Scientist: Our target is a DOMON-like domain-containing protein from Brevundimonas. The site lies mostly along its strands, where alanines and leucines sit among charged residues.

The target sequence is: MELTPHPRSVAGPIRRISVEATRLGADRLALRYRVEGDIVRLFVPEPAPAARTDELWKRTCFEAFVRVGDSADYYEFNLAPSSRWAAYQFRGYRGEMADADVDTPEIASAADGERFELTALIDVSRLARLDPEADWTLAVSTVIEDVDGQVSHWALAHPSPFPDFHHAQSFVLDLPAPEHP

The starting minibinder is: RDFLDDPADRLAAPWFRDSVNRYVAGARRRAGDTGPPPRLRVVVRRPPGPPSVRVFDDRGRLAMVFYPNSERFIRAAEVFARLDPRARLVLER

In silico complex, binder last:
Amino acid sequence: MELTPHPRSVAGPIRRISVEATRLGADRLALRYRVEGDIVRLFVPEPAPAARTDELWKRTCFEAFVRVGDSADYYEFNLAPSSRWAAYQFRGYRGEMADADVDTPEIASAADGERFELTALIDVSRLARLDPEADWTLAVSTVIEDVDGQVSHWALAHPSPFPDFHHAQSFVLDLPAPEHP
Amino acid sequence: RDFLDDPADRLAAPWFRDSVNRYVAGARRRAGDTGPPPRLRVVVRRPPGPPSVRVFDDRGRLAMVFYPNSERFIRAAEVFARLDPRARLVLER
Repeated sequence: MELTPHPRSVAGPIRRISVEATRLGADRLALRYRVEGDIVRLFVPEPAPAARTDELWKRTCFEAFVRVGDSADYYEFNLAPSSRWAAYQFRGYRGEMADADVDTPEIASAADGERFELTALIDVSRLARLDPEADWTLAVSTVIEDVDGQVSHWALAHPSPFPDFHHAQSFVLDLPAPEHP
Repeated sequence: RDFLDDPADRLAAPWFRDSVNRYVAGARRRAGDTGPPPRLRVVVRRPPGPPSVRVFDDRGRLAMVFYPNSERFIRAAEVFARLDPRARLVLER
């Protein structure tokens, strides 16, 4: 699926951003982000040891939000090219934010001058409000910084006049339960 | 080893191969290459230190840089380099 820039954002050097999301069995979420454009004009954080890190959204960051069905409760994952990451749980819109109980996501990135890709595997088996036998819905977004310090906000949907990746109407990607008849 | 029995490994290995194909094709297009598919040198750096994988073509061009944070993704690159007839593995310290 393709992400679109928020109406208040300028695409800049970016031609296209796409995402693929897959459930691997009952207990893992696989995400693939692909950015096409003039990659040398983007700020891509350098590789670092994997570490849980807050406020990754301030720089180039790849994000996913997952919930069961249309639940008010949801999880957020922030994934950086550096292998820094965060995972949060919420009860209601931006409510009762706390760290989510996941181990370090497996992250890999690849790049040349025209394409940047990030792949992540997230073990969600310990997330109590993400029933493995239920249908899930995802919101997917990215924050991209260019070398001039301009930031653009990309998502599957932009239901608000300002960038708001937590908006319930942005959860537009369905991930059906693996064994649903 | 060469066999993939974890669903995550079955995703990672084909993903790496397909990425290499796209990045190599891109490098060839930019250079105007129309000959046969090139031989590839896959240079893998493992821990300690930040892991990385660099794919060079047989003209020494860097076609792809890959930064894995896990053994699974490092193995995907090494399996590719051992099994793909175009490729050879180089282990870097």

Colleague: Every structure and binding outcome here is computed, and none is measured. The binder lays helix 1 across the site and pairs strand 3 with the target's backbone. Each mutant of the binder is compared with the reference, the best design so far.

Scientist: F66, in strand 3, rests on target A108. Does F66Y impair binding?

Colleague: No, it improves predicted binding and becomes the reference. Tyrosine still rests on A108, so the local contacts don't explain the gain. It may come from helix 1, where binder W15 and D18 gain contacts around target R32, although contacts with target E117 are lost.

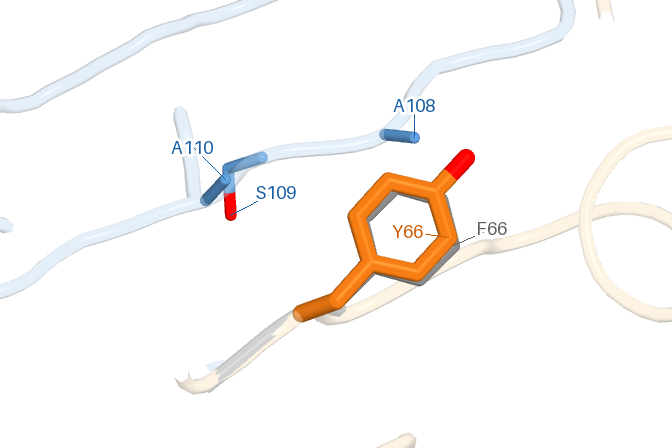
F66Y beside target A108, S109 and A110, with the old side chain gray, the new one orange and target residues blue. Here and below, any dashes link polar atoms that lie close in one sampled model; some don't hold up in repeat predictions, and the text doesn't count them.

Scientist: In helix 1, Y23 covers target A110 to D112 and R115, hydrogen bonding to A110's backbone, while G26 grazes R115. Y66 meets target A108, and I74 has no lasting partner. Would Y23F+G26A+Y66M+I74V be preferred over the reference?

Colleague: No, neither is predicted to bind better, so the reference stays. F23 loses the hydrogen bond but adds packing against target E117, and M66 reaches A110. Similar bulk probably preserves the fit.

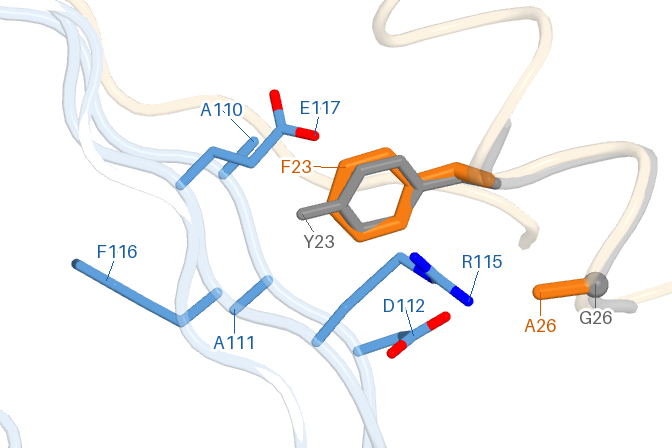
Y23F and G26A near target A110, D112, R115 and E117.

Scientist: Loop residue N69 hydrogen bonds to target S83 and the backbones of P105 and I107. What is the impact of changing it along with Y23, as Y23R+N69L?

Colleague: Predicted binding strength decreases sharply. The mutant cannot be placed reliably on the target, so there are no contacts to show which edit is responsible.

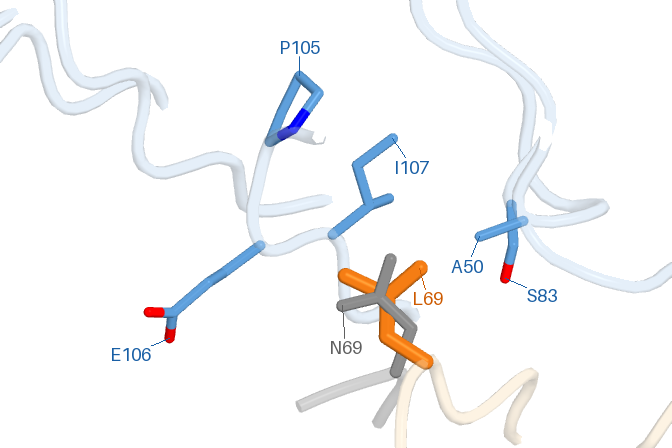
N69L near target S83, P105, E106 and I107.

Scientist: In helix 1, P7 brushes target L24, and S19 hydrogen bonds to target R32 and E117. Will P7M+S19Y let the binder engage more strongly?

Colleague: No, much less strongly in the prediction. M7 has no stable contact, while Y19 lies against R32 and E117 and bonds to target T119. The larger ring may displace the helix, since binder W15 loses contacts.

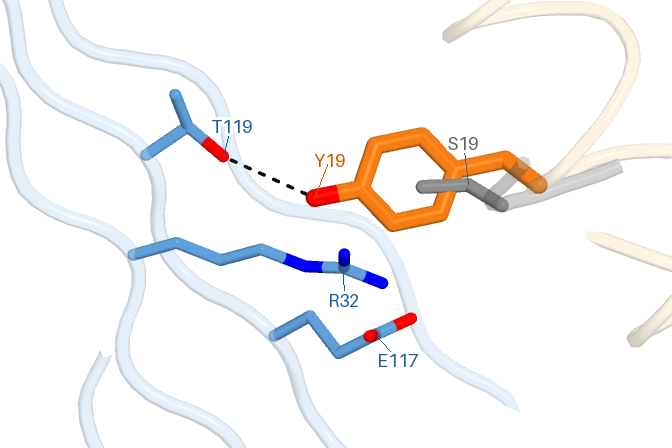
S19Y among target R32, E117 and T119.

Scientist: W15, in helix 1, nestles against target A30, L31, R32, T119 and L121. V65 pairs with target A111's backbone, P68 skims target I107 and A108, and R72 forms a salt bridge with target E106. Does W15Q+V65E+P68V+R72H cost us anything?

Colleague: Yes, modelled binding weakens. V68 packs against A108, but Q15 keeps only R32, and both the backbone bond and the salt bridge disappear. Losing tryptophan's broad ring is one plausible cause among several.

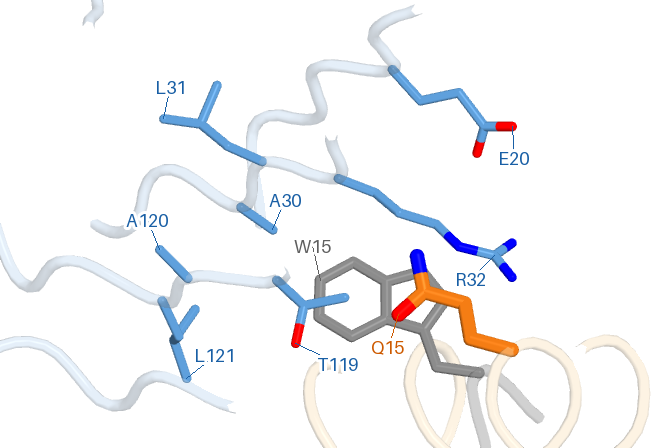
W15Q near target A30, L31, R32, T119 and L121.

Scientist: L11, in helix 1, touches target L24. F73, in helix 2, covers target E106 to A108 and L121. Does L11F+F73S impair binding?

Colleague: Yes, predicted binding is impaired. F11 adds target T22 and A30, but S73 only grazes A108. The packing lost with the small, polar serine probably outweighs that addition.

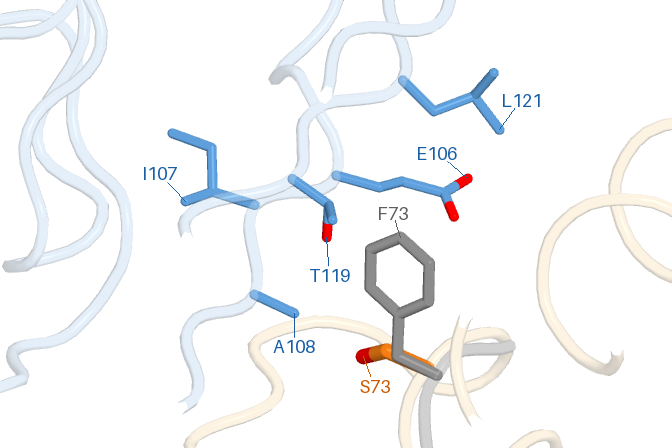
F73S beside target E106, I107, A108 and L121.

Scientist: R30, in helix 1, forms salt bridges with target D112 and E114. S19 and N69 have their hydrogen bonds, and G26 lies near target R115. Would S19Y+G26D+R30K+N69Q be preferred?

Colleague: No, the reference is predicted to bind far better. D26 pairs with R115, but K30 keeps only E114. Y19 loses serine's hydrogen bonds, and Q69 retains only its backbone bond, to target I107. Those losses may add up.

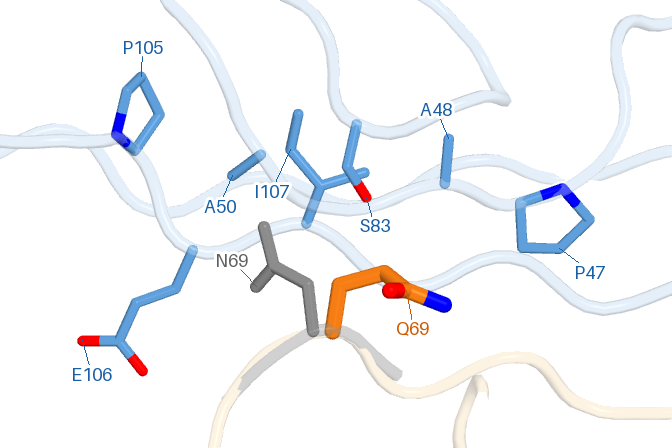
N69Q near target S83, P105, E106 and I107.

Scientist: A8 and L11 sit by target L24, R22 lies close to the like charges of target R32 and R34, and M64 touches target A110. What does A8G+L11K+R22H+M64S do to binding strength?

Colleague: Computed strength falls steeply, and the binder shifts. H22 bonds to target R115, but G8, K11 and S64 make no lasting contacts. Removing nonpolar groups probably loosens both helix 1 and strand 3.

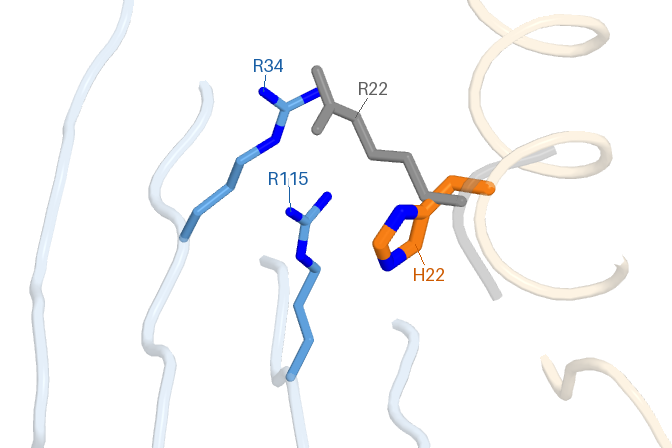
R22H near target R34 and R115.

Scientist: Y67, in strand 3, leans on target P47 and pairs with target S109's backbone. Will Y67R engage the target more strongly?

Colleague: No, about as strongly by prediction, so it isn't kept. Arginine preserves both contacts, probably because its long stem can pack and the backbone bond needs no particular side chain.

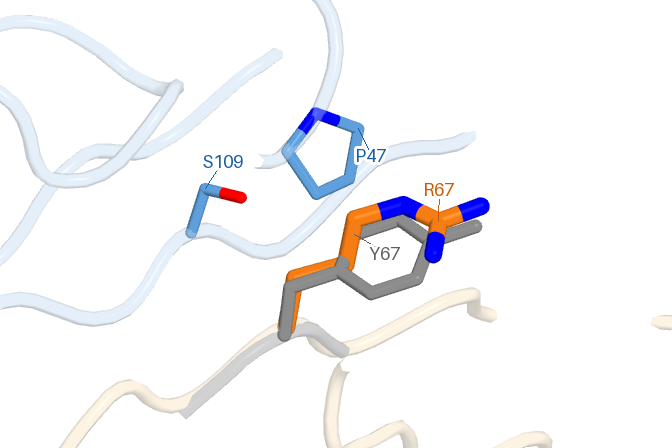
Y67R beside target P47 and S109.

Scientist: Y23 still covers target A110 to D112 and R115. Does Y23E cost us binding?

Colleague: Yes, the predicted loss is large. E23 gains a salt bridge to R115 but gives up the alanines and approaches acidic target D112 and E117. Lost ring packing and charge repulsion are the likely reasons.

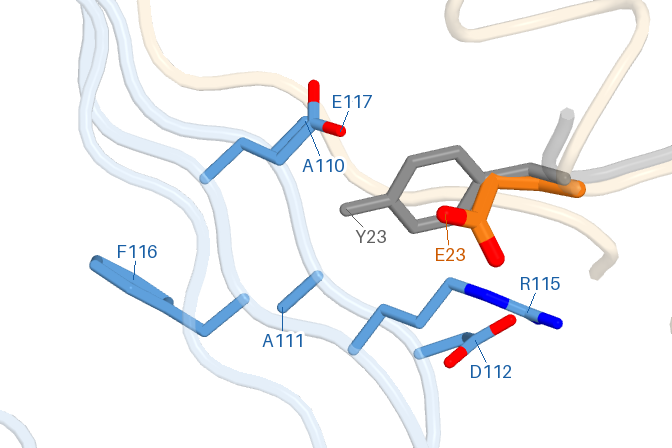
Y23E among target A110, D112, R115 and E117.

Scientist: Y23 and Y67 have those same partners, A63 in strand 3 brushes target D112, and L83 in helix 2 has no regular contact. Does Y23F+A63L+Y67R+L83R impair binding?

Colleague: No, predicted binding improves, and all four edits enter the reference. F23 adds target E117, R67 keeps its contacts, L63 still only brushes D112, and R83 finds no partner. Y23F and Y67R each appear in an earlier neutral mutant, so the source of the gain is unclear.

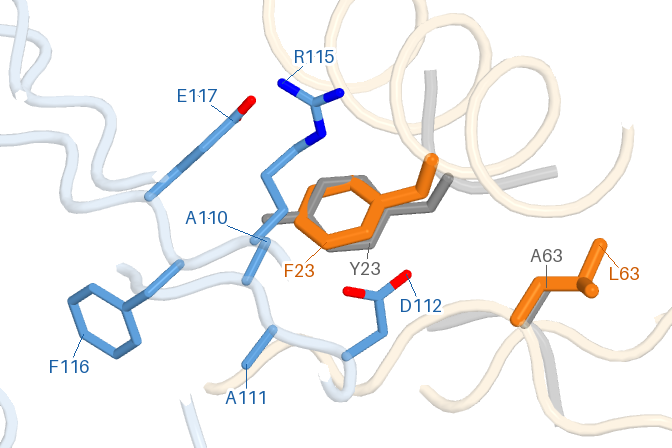
Y23F and A63L near target A110, D112, R115 and E117.

Scientist: L11 rests on target L24, and N69 bonds to target S83, P105 and I107. Would L11M+N69L be preferred over this reference?

Colleague: No, neither has a predicted advantage, so the reference stands. M11 only skims L24, while L69 keeps packing on S83 and I107 and the backbone bond to I107. Asparagine's other hydrogen bonds seem dispensable here.

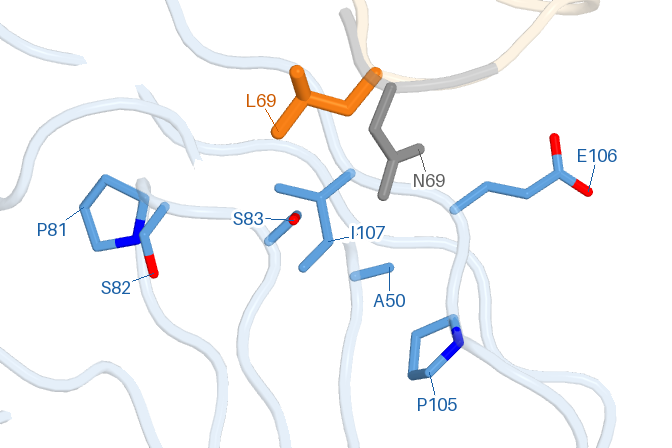
N69L beside target S83, P105 and I107.

Scientist: Neither P14, in helix 1, nor loop residue D33 consistently touches the target. What is the impact of P14A+D33E?

Colleague: Predicted binding strength increases, and both edits are kept. Neither new residue makes steady contact, though binder W15 now reaches target A120 while losing its backbone bond to target R32. Replacing proline may steady the helix, but the two edits aren't separated.

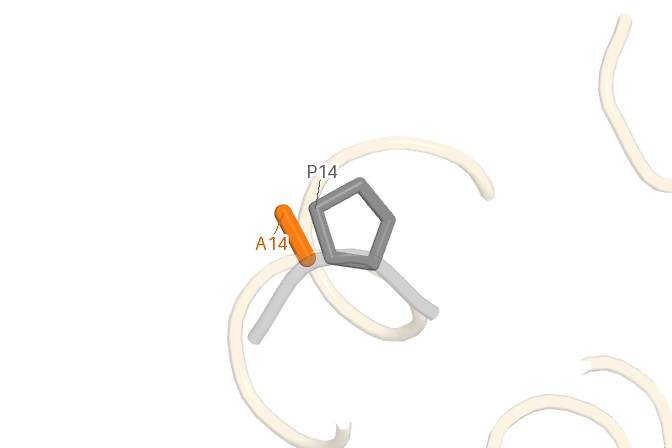
P14A in the binder, with no target residue close enough to draw.

Scientist: F23 covers the patch around target A110, R67 meets target P47 and S109, P68 grazes target I107 and A108, and N69 keeps its bonds. Will F23E+R67W+P68M+N69L engage more strongly?

Colleague: No, it is expected to bind far less strongly. W67 and M68 find new packing, but L69 loses the I107 backbone bond, and E23 touches only the like-charged target D112. Given Y23E, glutamate probably contributes.

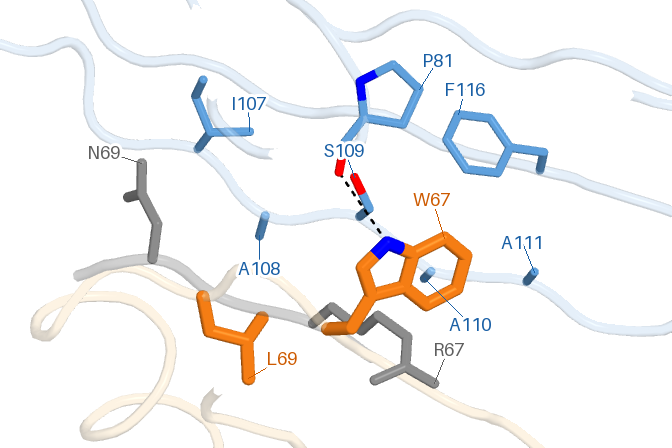
R67W and N69L near target P81, A108, S109 and F116.

Scientist: Loop residue D6 forms a salt bridge with target R28, and R22 lies against target R34. Does D6S+R22H cost us anything?

Colleague: No, predicted binding holds, and the reference is unchanged. S6 loses the bridge, while H22 bonds to target R115 and likely eases repulsion. The effects may cancel, or both may be small.

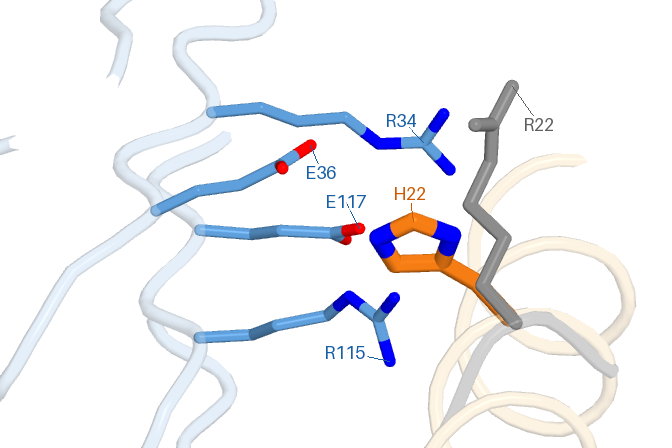
R22H near target R34, E36, R115 and E117.

Scientist: Which design is best overall?

Colleague: The one carrying P14A+Y23F+D33E+A63L+F66Y+Y67R+L83R. It is predicted to bind far better than the start, with a confidently modelled interface.

Its sequence is: RDFLDDPADRLAAAWFRDSVNRFVAGARRRAGETGPPPRLRVVVRRPPGPPSVRVFDDRGRLLMVYRPNSERFIRAAEVFARRDPRARLVLER

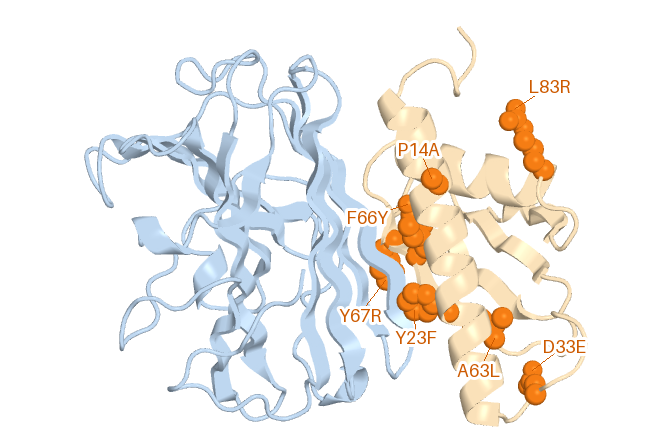
The final complex, with the target pale blue, the binder pale orange and side chains that differ from the start as orange spheres.

Scientist: So what does this target want from a binder?

Colleague: The predictions favor aromatic rings over its strands: binder W15 by target A30 and L121, phenylalanine or tyrosine at binder position 23 by target A110, and binder Y66 and F73 by target A108. Single edits support positions 23 and 66, while the case for W15 and F73 rests on combined edits.

They also favor keeping backbone pairing through binder positions 65, 67 and 69. Position 67 accepts tyrosine or arginine, and 69 accepts asparagine or, in one setting, leucine. Around these, the best design keeps nonpolar L11 and M64, a small polar S19, and R30 facing target D112 and E114.

The clearest thing to avoid is glutamate at binder position 23. Tyrosine at 19 and polar replacements at 11, 15, 64 or 73 also accompany weaker predicted binding, though always alongside other edits.